# Reading the interface between a minibinder and a DsrE family protein

The target is a DsrE family protein from a Myxococcales bacterium, and the sequence used here may be a single domain of it.

Target sequence: MQEPELQIVLLSGPEDIQRATFGMASALAAASSGITVAVVLSMRGAYWAAPHASQGTSVPEFPTVETLMHELHALDVPILACSSCVDNYCPSPVNGDGLRTLRSGVERVGLGLVAIRMASARTIVC

Starting binder, 83 residues: GLSPSFSWFINLFMRPMMRAIEELRKELEGKPEARKIFAELLEVVRELERALEEGASEDEIRKIMRRIYRLLVKLRRAIREEQ

Predicted structure:
């Protein structure tokens, strides 16, 4: 896995749709400029890792967070979810293996890797 | 045509891409590998423009955009490494 130049840590769930939308749209804009980007879903942002997560409100002129995540995944931009945050904030069912089911294209990551990348990659927190 | 949400996605992609191309063109002097990648990138951008004009499917457009992303990443890396 390549080390990203830009790490966008998304702390915001549907309760702050502007920040969540900005984080995802900024990841897309950076990727479209050829910047290697990783999106990390942490804290309430782990909400978006649920396969059926939806939003009630949208930001005018912007796609939904779900649409932005789909397009980021289509570009092969990694979307990672903090494992412990998934356990606490992701509203998805627990599988027979004891792990919550994640949205297609989202992978688990440990906070340790995220922290190491803060030392080597520009990190934006939303 | 394209769905409204996909059209907004295209708009969010195209402007930063074109700006990046303009800026990266200025950094090609003395960098033959970067120039080769840049030439390929321009070819794929023309493919995207044709696909949009001809009403290609959203999935076909996504595949072209992924190729552009990969080439832009490769180009930026080549520019840095050919110092």

The site on the target centres on two helical stretches, around Leu28 to Ser33 and Leu68 to Leu75, together with neighbouring loops. The binder meets it with its first and third helices. All structures and binding effects here come from computation, and none is an experimental finding.

Each trial makes one change to the reference, the best design up to that point. The first reference is the starting binder.

## The middle of the third helix

Q: Trial 1. Does the R66E variant bind the target more tightly than the reference?

A: No; predicted binding is weaker, so Arg66 stays. The binder's Arg66 hydrogen-bonds to the backbone of target Ala74 and rests against Leu75. Glutamate keeps the Leu75 contact but loses the hydrogen bond and brings a negative charge near target Asp76. The salt bridge from binder Arg70 to Asp76 also disappears. Repulsion between the two acids is a plausible cause.

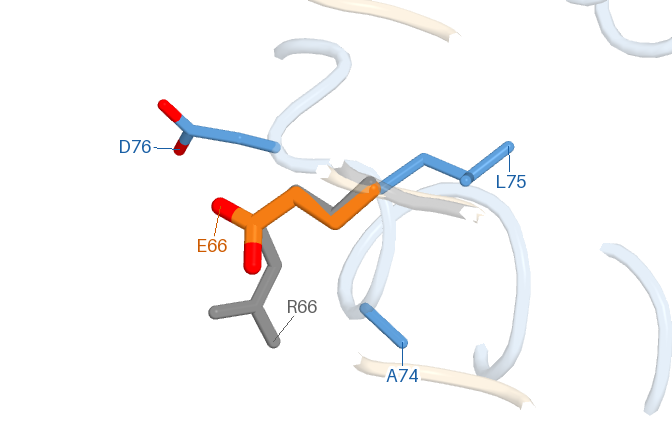
R66E beside target Ala74, Leu75 and Asp76, with the old side chain in gray, the new one in orange and target residues in blue. In every panel, a dashed line is a polar contact in that particular model; the text follows the consensus of the predictions, so the two can differ.

Q: Trial 2. If the reference acquires Y69E, which way does binding move?

A: Downward, by the prediction, and the change is dropped. Binder Tyr69 lies against target Ala31, whereas glutamate only grazes Ala31, Gly34 and Leu75. Further along, binder Arg76 loses its salt bridge to target Glu5 and shifts its backbone hydrogen bond from Gly34 to Ser33. An acid probably finds little to pair with among these nonpolar side chains and backbone carbonyls.

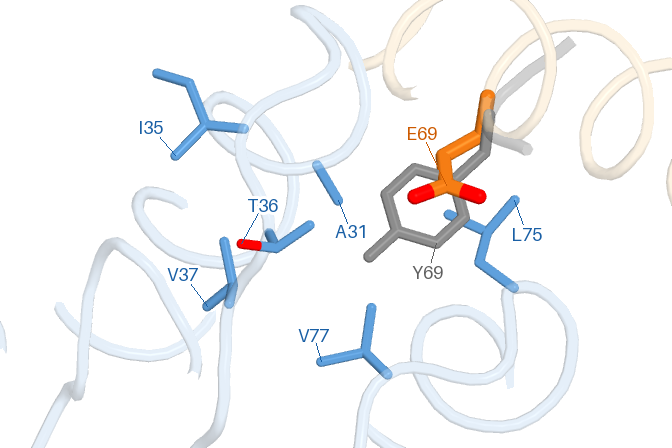
Y69E with target Ala31, Ile35, Val37 and Leu75.

Q: Trial 3. Is L72I affinity-enhancing, affinity-reducing or affinity-neutral?

A: Strongly affinity-reducing in the model, so Leu72 remains. This binder leucine sits against target Ser33 and Gly34. With isoleucine, the complex has no reliably predicted arrangement, leaving no new contacts to inspect. The two side chains are the same size, but isoleucine branches next to the backbone, which may fit poorly here.

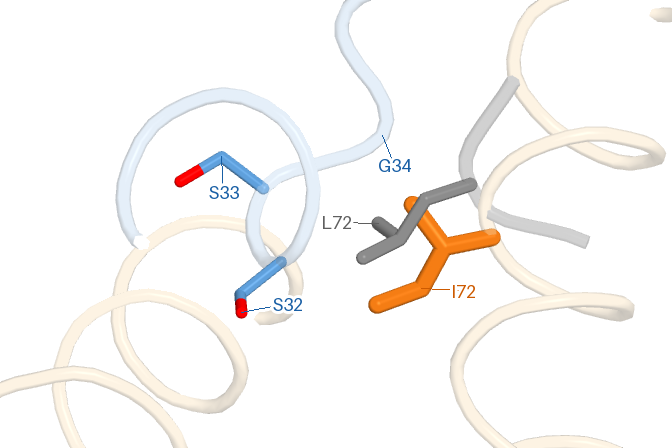
L72I next to target Ser32, Ser33 and Gly34.

Q: Trial 4. What does Y69R do to binding?

A: It enhances predicted binding, and this variant becomes the reference. Arginine keeps the contact with target Ala31, adds one with Leu75, and hydrogen-bonds to the backbones of Ala31, Ile35 and Leu75. Carbonyl oxygens near the ends of helices often welcome a positive hydrogen-bond donor, which would also explain why glutamate fares poorly. Binder Arg76 shifts much as it does with Y69E, so that shift cannot account for the opposite outcomes.

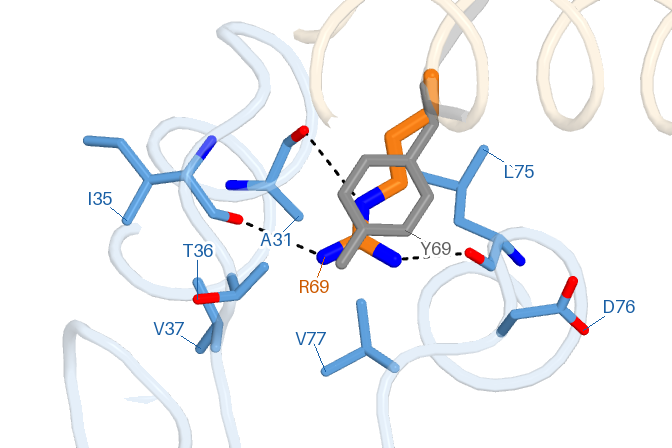
Y69R among target Ala31, Ile35, Leu75 and Asp76.

Q: Trial 5. Does L72Q give a tighter binder than the reference, which now carries Arg69?

A: No; predicted binding is far weaker, and the change is discarded. Glutamine still touches target Ser33 and also reaches Gly34, but the binder's first helix resettles: Leu12 leaves target Leu28, Pro16 leaves Ala29, and Phe13 trades Ser32 for Leu28 and Ala29. The local contacts do not explain the loss. Taken with L72I, it suggests that both leucine's shape and its nonpolar character matter.

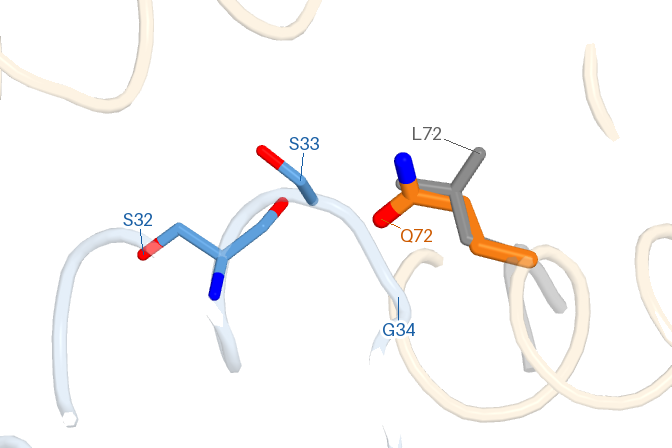
L72Q next to target Ser32, Ser33 and Gly34.

Q: Trial 6. Suppose the reference takes on R69F. Where does binding go?

A: Sharply downward in the prediction, so Arg69 is kept. The model can no longer place the binder with confidence. Phenylalanine cannot donate the hydrogen bonds that arginine makes to the backbones of target Ala31, Ile35 and Leu75. It also lacks the hydroxyl of the original tyrosine, so a wholly nonpolar ring may leave those backbone groups unsatisfied.

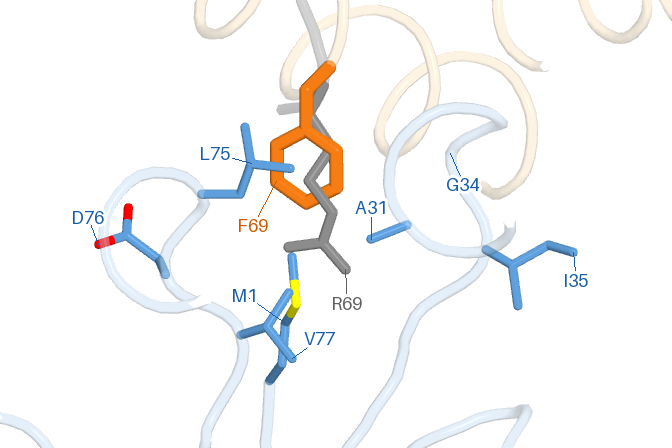
R69F with target Ala31, Gly34, Ile35 and Leu75.

Q: Trial 7. How is R66L best categorised: affinity-enhancing, affinity-reducing or affinity-neutral?

A: Affinity-neutral as computed, and the reference stands. In this reference, binder Arg66 has a salt bridge to target Asp76 as well as its hydrogen bond to the Ala74 backbone. Leucine gives up both but stays against Leu75 and Asp76. Those polar links appear dispensable, which suggests that R66E suffers more from adding an acid than from removing arginine.

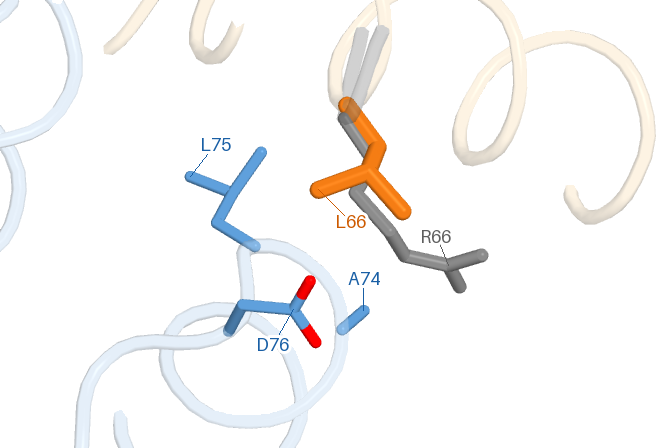
R66L beside target Ala74, Leu75 and Asp76.

## The first helix near target Ser32 and Ser33

Q: Trial 8. How does A20S affect binding?

A: It greatly impairs predicted binding and is not carried forward. Binder Ala20 sits snugly against target Ser33, while serine only brushes it. Binder Leu12, Pro16 and Leu72 lose their contacts with target Leu28, Ser32 and Ser33, respectively. Binder Arg76 regains its salt bridge to target Glu5, evidently without making up the difference. A hydroxyl may be hard to accommodate where the helix lies this close to the target.

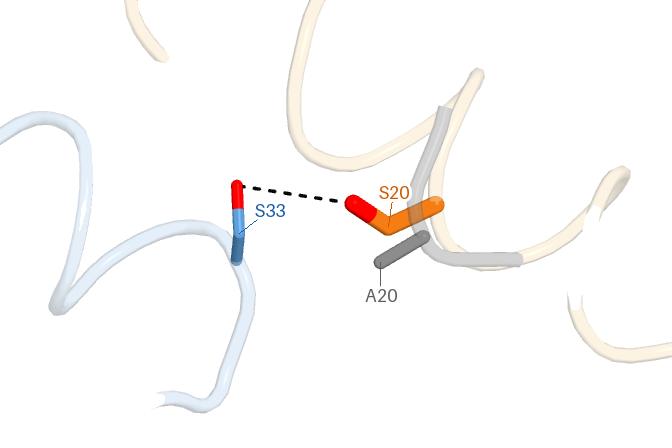
A20S facing target Ser33.

Q: Trial 9. Is the M17F variant a tighter binder than the reference?

A: No; it is predicted to bind much more weakly, so Met17 stays. The binder's methionine makes only glancing contact with target Ser32, and phenylalanine makes no lasting contact with the target. Yet binder Leu12 comes away from target Leu28, and Pro16 from Ala29 and Ser32. The effect is probably indirect, with the rigid ring altering how the first helix sits.

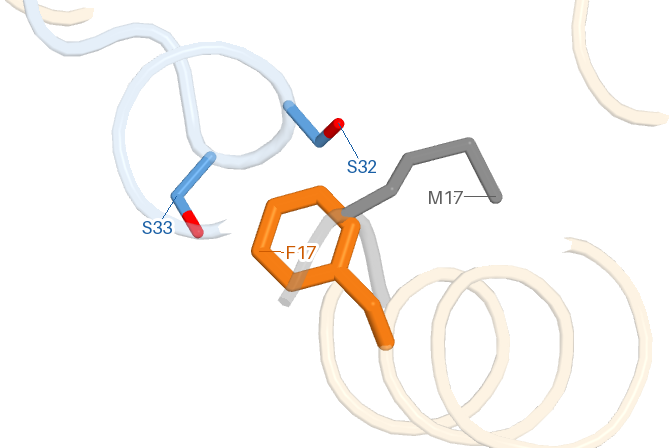
M17F near target Ser32 and Ser33.

## The two ends of the third helix's contact face

Q: Trial 10. With R76Q added to the reference, which direction does binding take?

A: Steeply downward, according to the model, and the change is set aside. Binder Arg76 hydrogen-bonds to the backbone of target Ser33 and lies along Gly34. The glutamine variant yields no dependable binding arrangement. Glutamine can donate hydrogen bonds, but it is shorter and uncharged, so reach, charge or both may be needed.

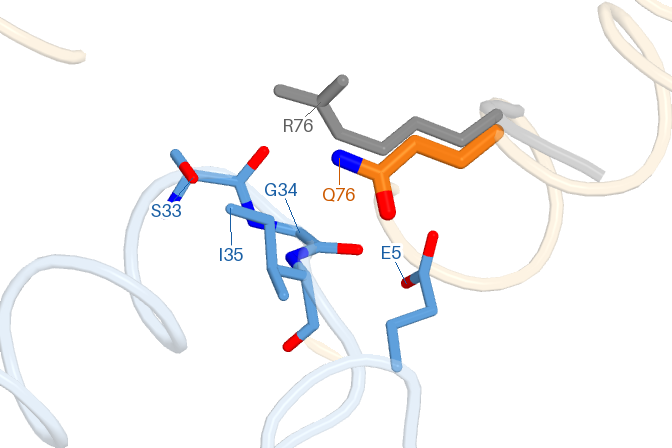
R76Q, with the variant overlaid on the reference's pose, near target Glu5, Ser33, Gly34 and Ile35.

Q: Trial 11. Does R62Q count as affinity-enhancing, affinity-reducing or affinity-neutral?

A: Affinity-neutral in the prediction, so Arg62 is retained. This binder arginine forms a salt bridge with target Glu71 and touches Ala74. Glutamine keeps the Ala74 contact and hydrogen-bonds to His70 and Glu71, although binder Glu58 now lies near the like charge of Glu71. Neutral hydrogen bonds seem an adequate substitute for this salt bridge.

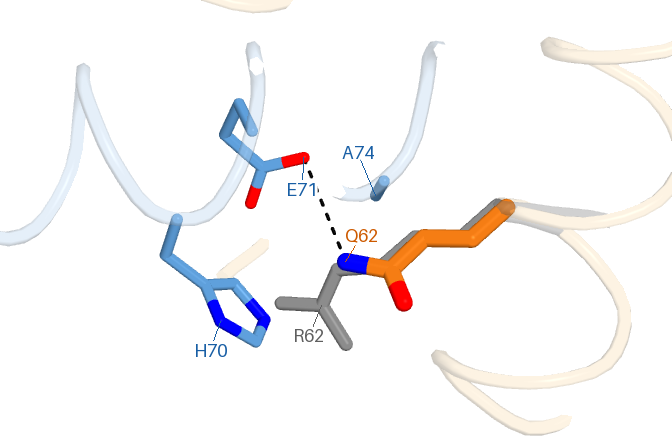
R62Q with target His70, Glu71 and Ala74.

Q: Trial 12. What effect does R76S have on binding?

A: It severely impairs predicted binding, and Arg76 again stays. As with glutamine, no trustworthy complex emerges. Serine is probably far too short to reproduce arginine's hold on target Ser33 and Gly34. Both replacements point to a need for a long, positive side chain, though neither separates length from charge.

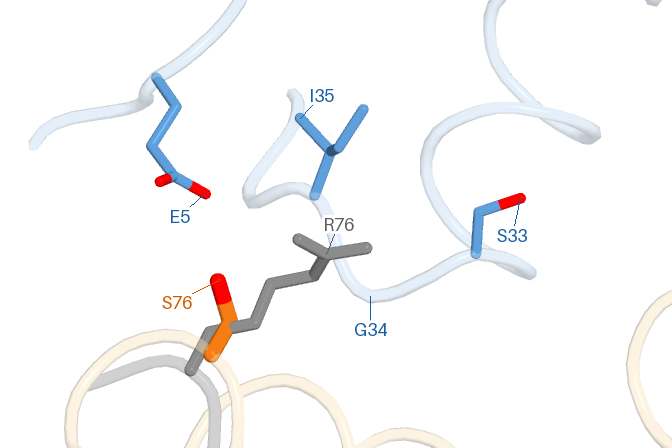
R76S near target Glu5, Ser33, Gly34 and Ile35.

## Along the first helix

Q: Trial 13. Does the binder hold the target more tightly with P16M?

A: Yes, it is predicted to bind more tightly, and it becomes the reference. Binder Pro16 touches target Ala29 and Ser32; methionine keeps both and extends to Ser33. Other binder residues gain contacts too: Ser5 with target Pro63, Trp8 with Leu68, and Leu12 with Ala29. Binder Arg62 loses some contact with Glu71. The flexible side chain likely covers these small residues better, and replacing proline may also let the helix settle more closely.

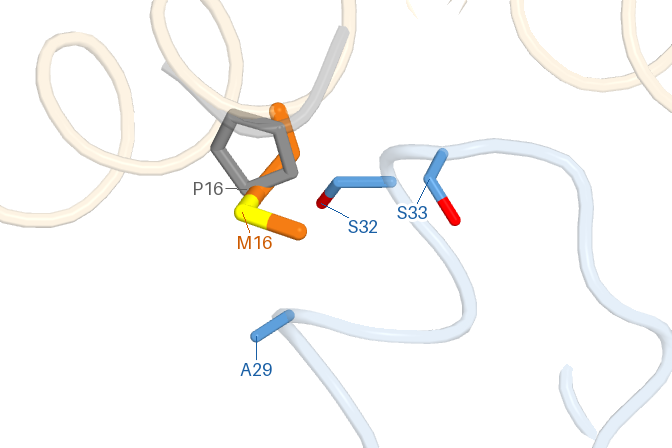
P16M against target Ala29, Ser32 and Ser33.

Q: Trial 14. If this reference, with Met16 and Arg69, gains S5E, where does binding move?

A: Probably nowhere; the prediction stays flat and Ser5 is kept. The binder's serine touches target Pro63. Glutamate preserves that contact and adds hydrogen bonds to Thr67 and the backbone of Thr64. At the edge of an interface, such bonds may simply replace ones made with water.

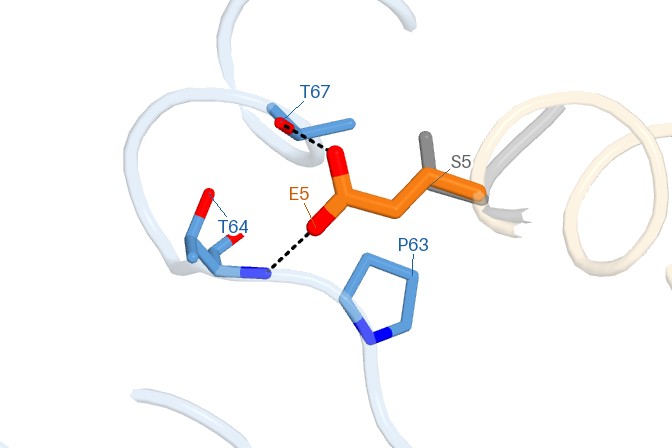
S5E beside target Pro63, Thr64 and Thr67.

Q: Trial 15. Which describes F9Y: affinity-enhancing, affinity-reducing or affinity-neutral?

A: It is modelled as affinity-neutral, and Phe9 remains. The binder's phenylalanine nestles against target Leu28, Glu71 and Leu75. Tyrosine holds on to Leu28 and Glu71 but loses Leu75. The shared ring probably does most of the work, with the hydroxyl tolerated but unrewarded.

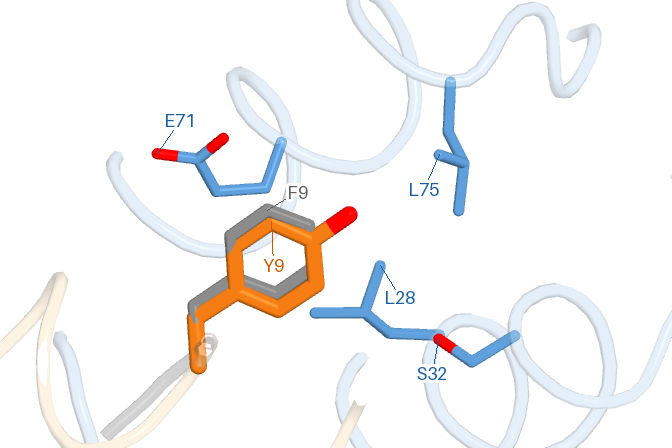
F9Y among target Leu28, Ser32, Glu71 and Leu75.

## Around target Leu75

Q: Trial 16. What does R66I do to binding?

A: It leaves predicted binding essentially unchanged, so the reference holds. Like leucine, isoleucine stays against target Leu75 and Asp76 while giving up the salt bridge and backbone hydrogen bond. Binder Phe6 and Arg62 also lose touch with target Glu71 and Ala74, at no evident cost. Nonpolar contact appears sufficient at position 66.

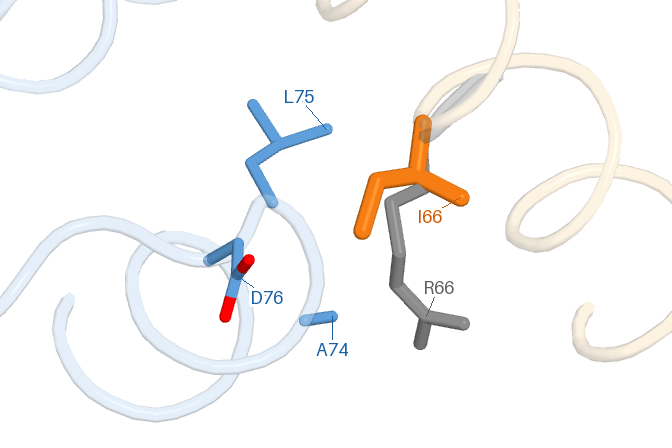
R66I beside target Ala74, Leu75 and Asp76.

Q: Trial 17. Does R69K tighten binding relative to the reference?

A: No, computed binding is about the same, and Arg69 stays. Lysine hydrogen-bonds to the backbone of target Leu75 but lacks arginine's links to Ala31 and Ile35. Set beside tyrosine, glutamate and phenylalanine, this suggests that a positive group reaching the backbone matters more than the full hydrogen-bond network.

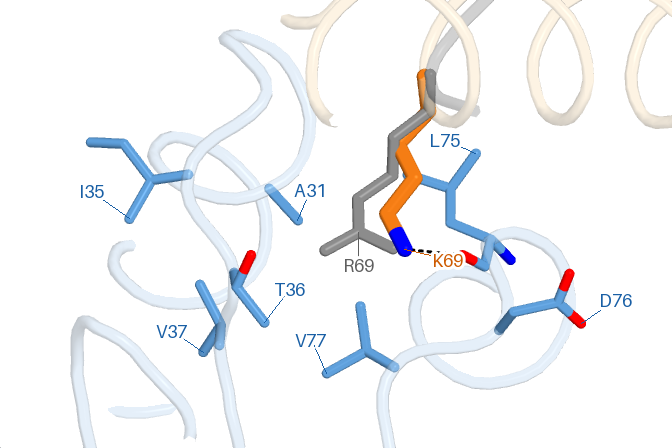
R69K among target Ala31, Ile35, Leu75 and Asp76.

Q: Trial 18. Were the reference to acquire F13W, which way would binding go?

A: Far downward in the model, so Phe13 is kept. The binder's phenylalanine spans target Ser32 and Leu75, while tryptophan touches only Ser32. The larger ring system probably cannot sit in the same space.

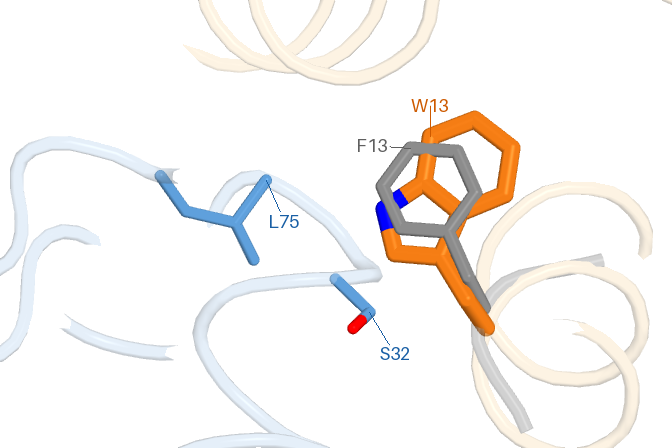
F13W with target Ser32 and Leu75.

## What this target wants from a binder

The best design overall carries P16M+Y69R. It is predicted to bind far better than the starting binder, with a confidently modelled interface.

Final sequence: GLSPSFSWFINLFMRMMMRAIEELRKELEGKPEARKIFAELLEVVRELERALEEGASEDEIRKIMRRIRRLLVKLRRAIREEQ

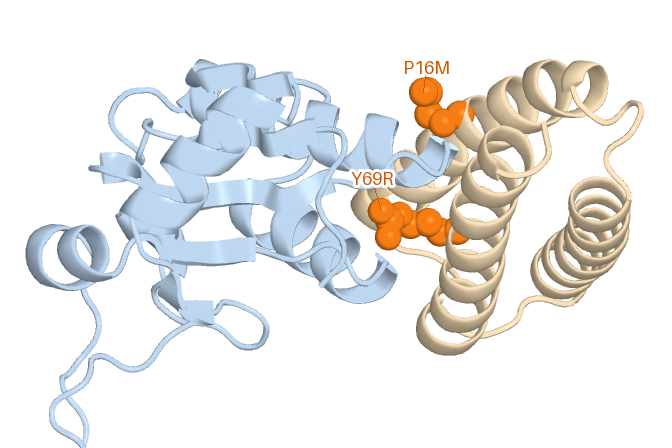
The whole final complex, with the target in pale blue, the binder in pale orange and the side chains changed by P16M+Y69R as orange spheres.

On the binder's first helix, the predictions favor a closely fitted nonpolar face: an aromatic ring at 9, phenylalanine at 13, methionine at 16 and alanine at 20. These cover target Leu28, Ala29, Ser32, Ser33 and Leu75. Binder Trp8 and Leu12 extend that face, although neither is varied here.

On the third helix, they favor leucine at 72 and long, positive side chains aimed at the target's backbone: arginine or lysine at 69, and arginine at 76. Binder positions 5, 62 and 66 are more forgiving, and the salt bridges from 62 and 66 appear replaceable.

The predictions disfavor acids at binder positions 66 and 69, phenylalanine at 17 or 69, tryptophan at 13, and shorter, neutral side chains at 76. They also warn against seemingly mild changes near target Ser33, where serine at 20 and isoleucine or glutamine at 72 each bring a large loss in computed binding.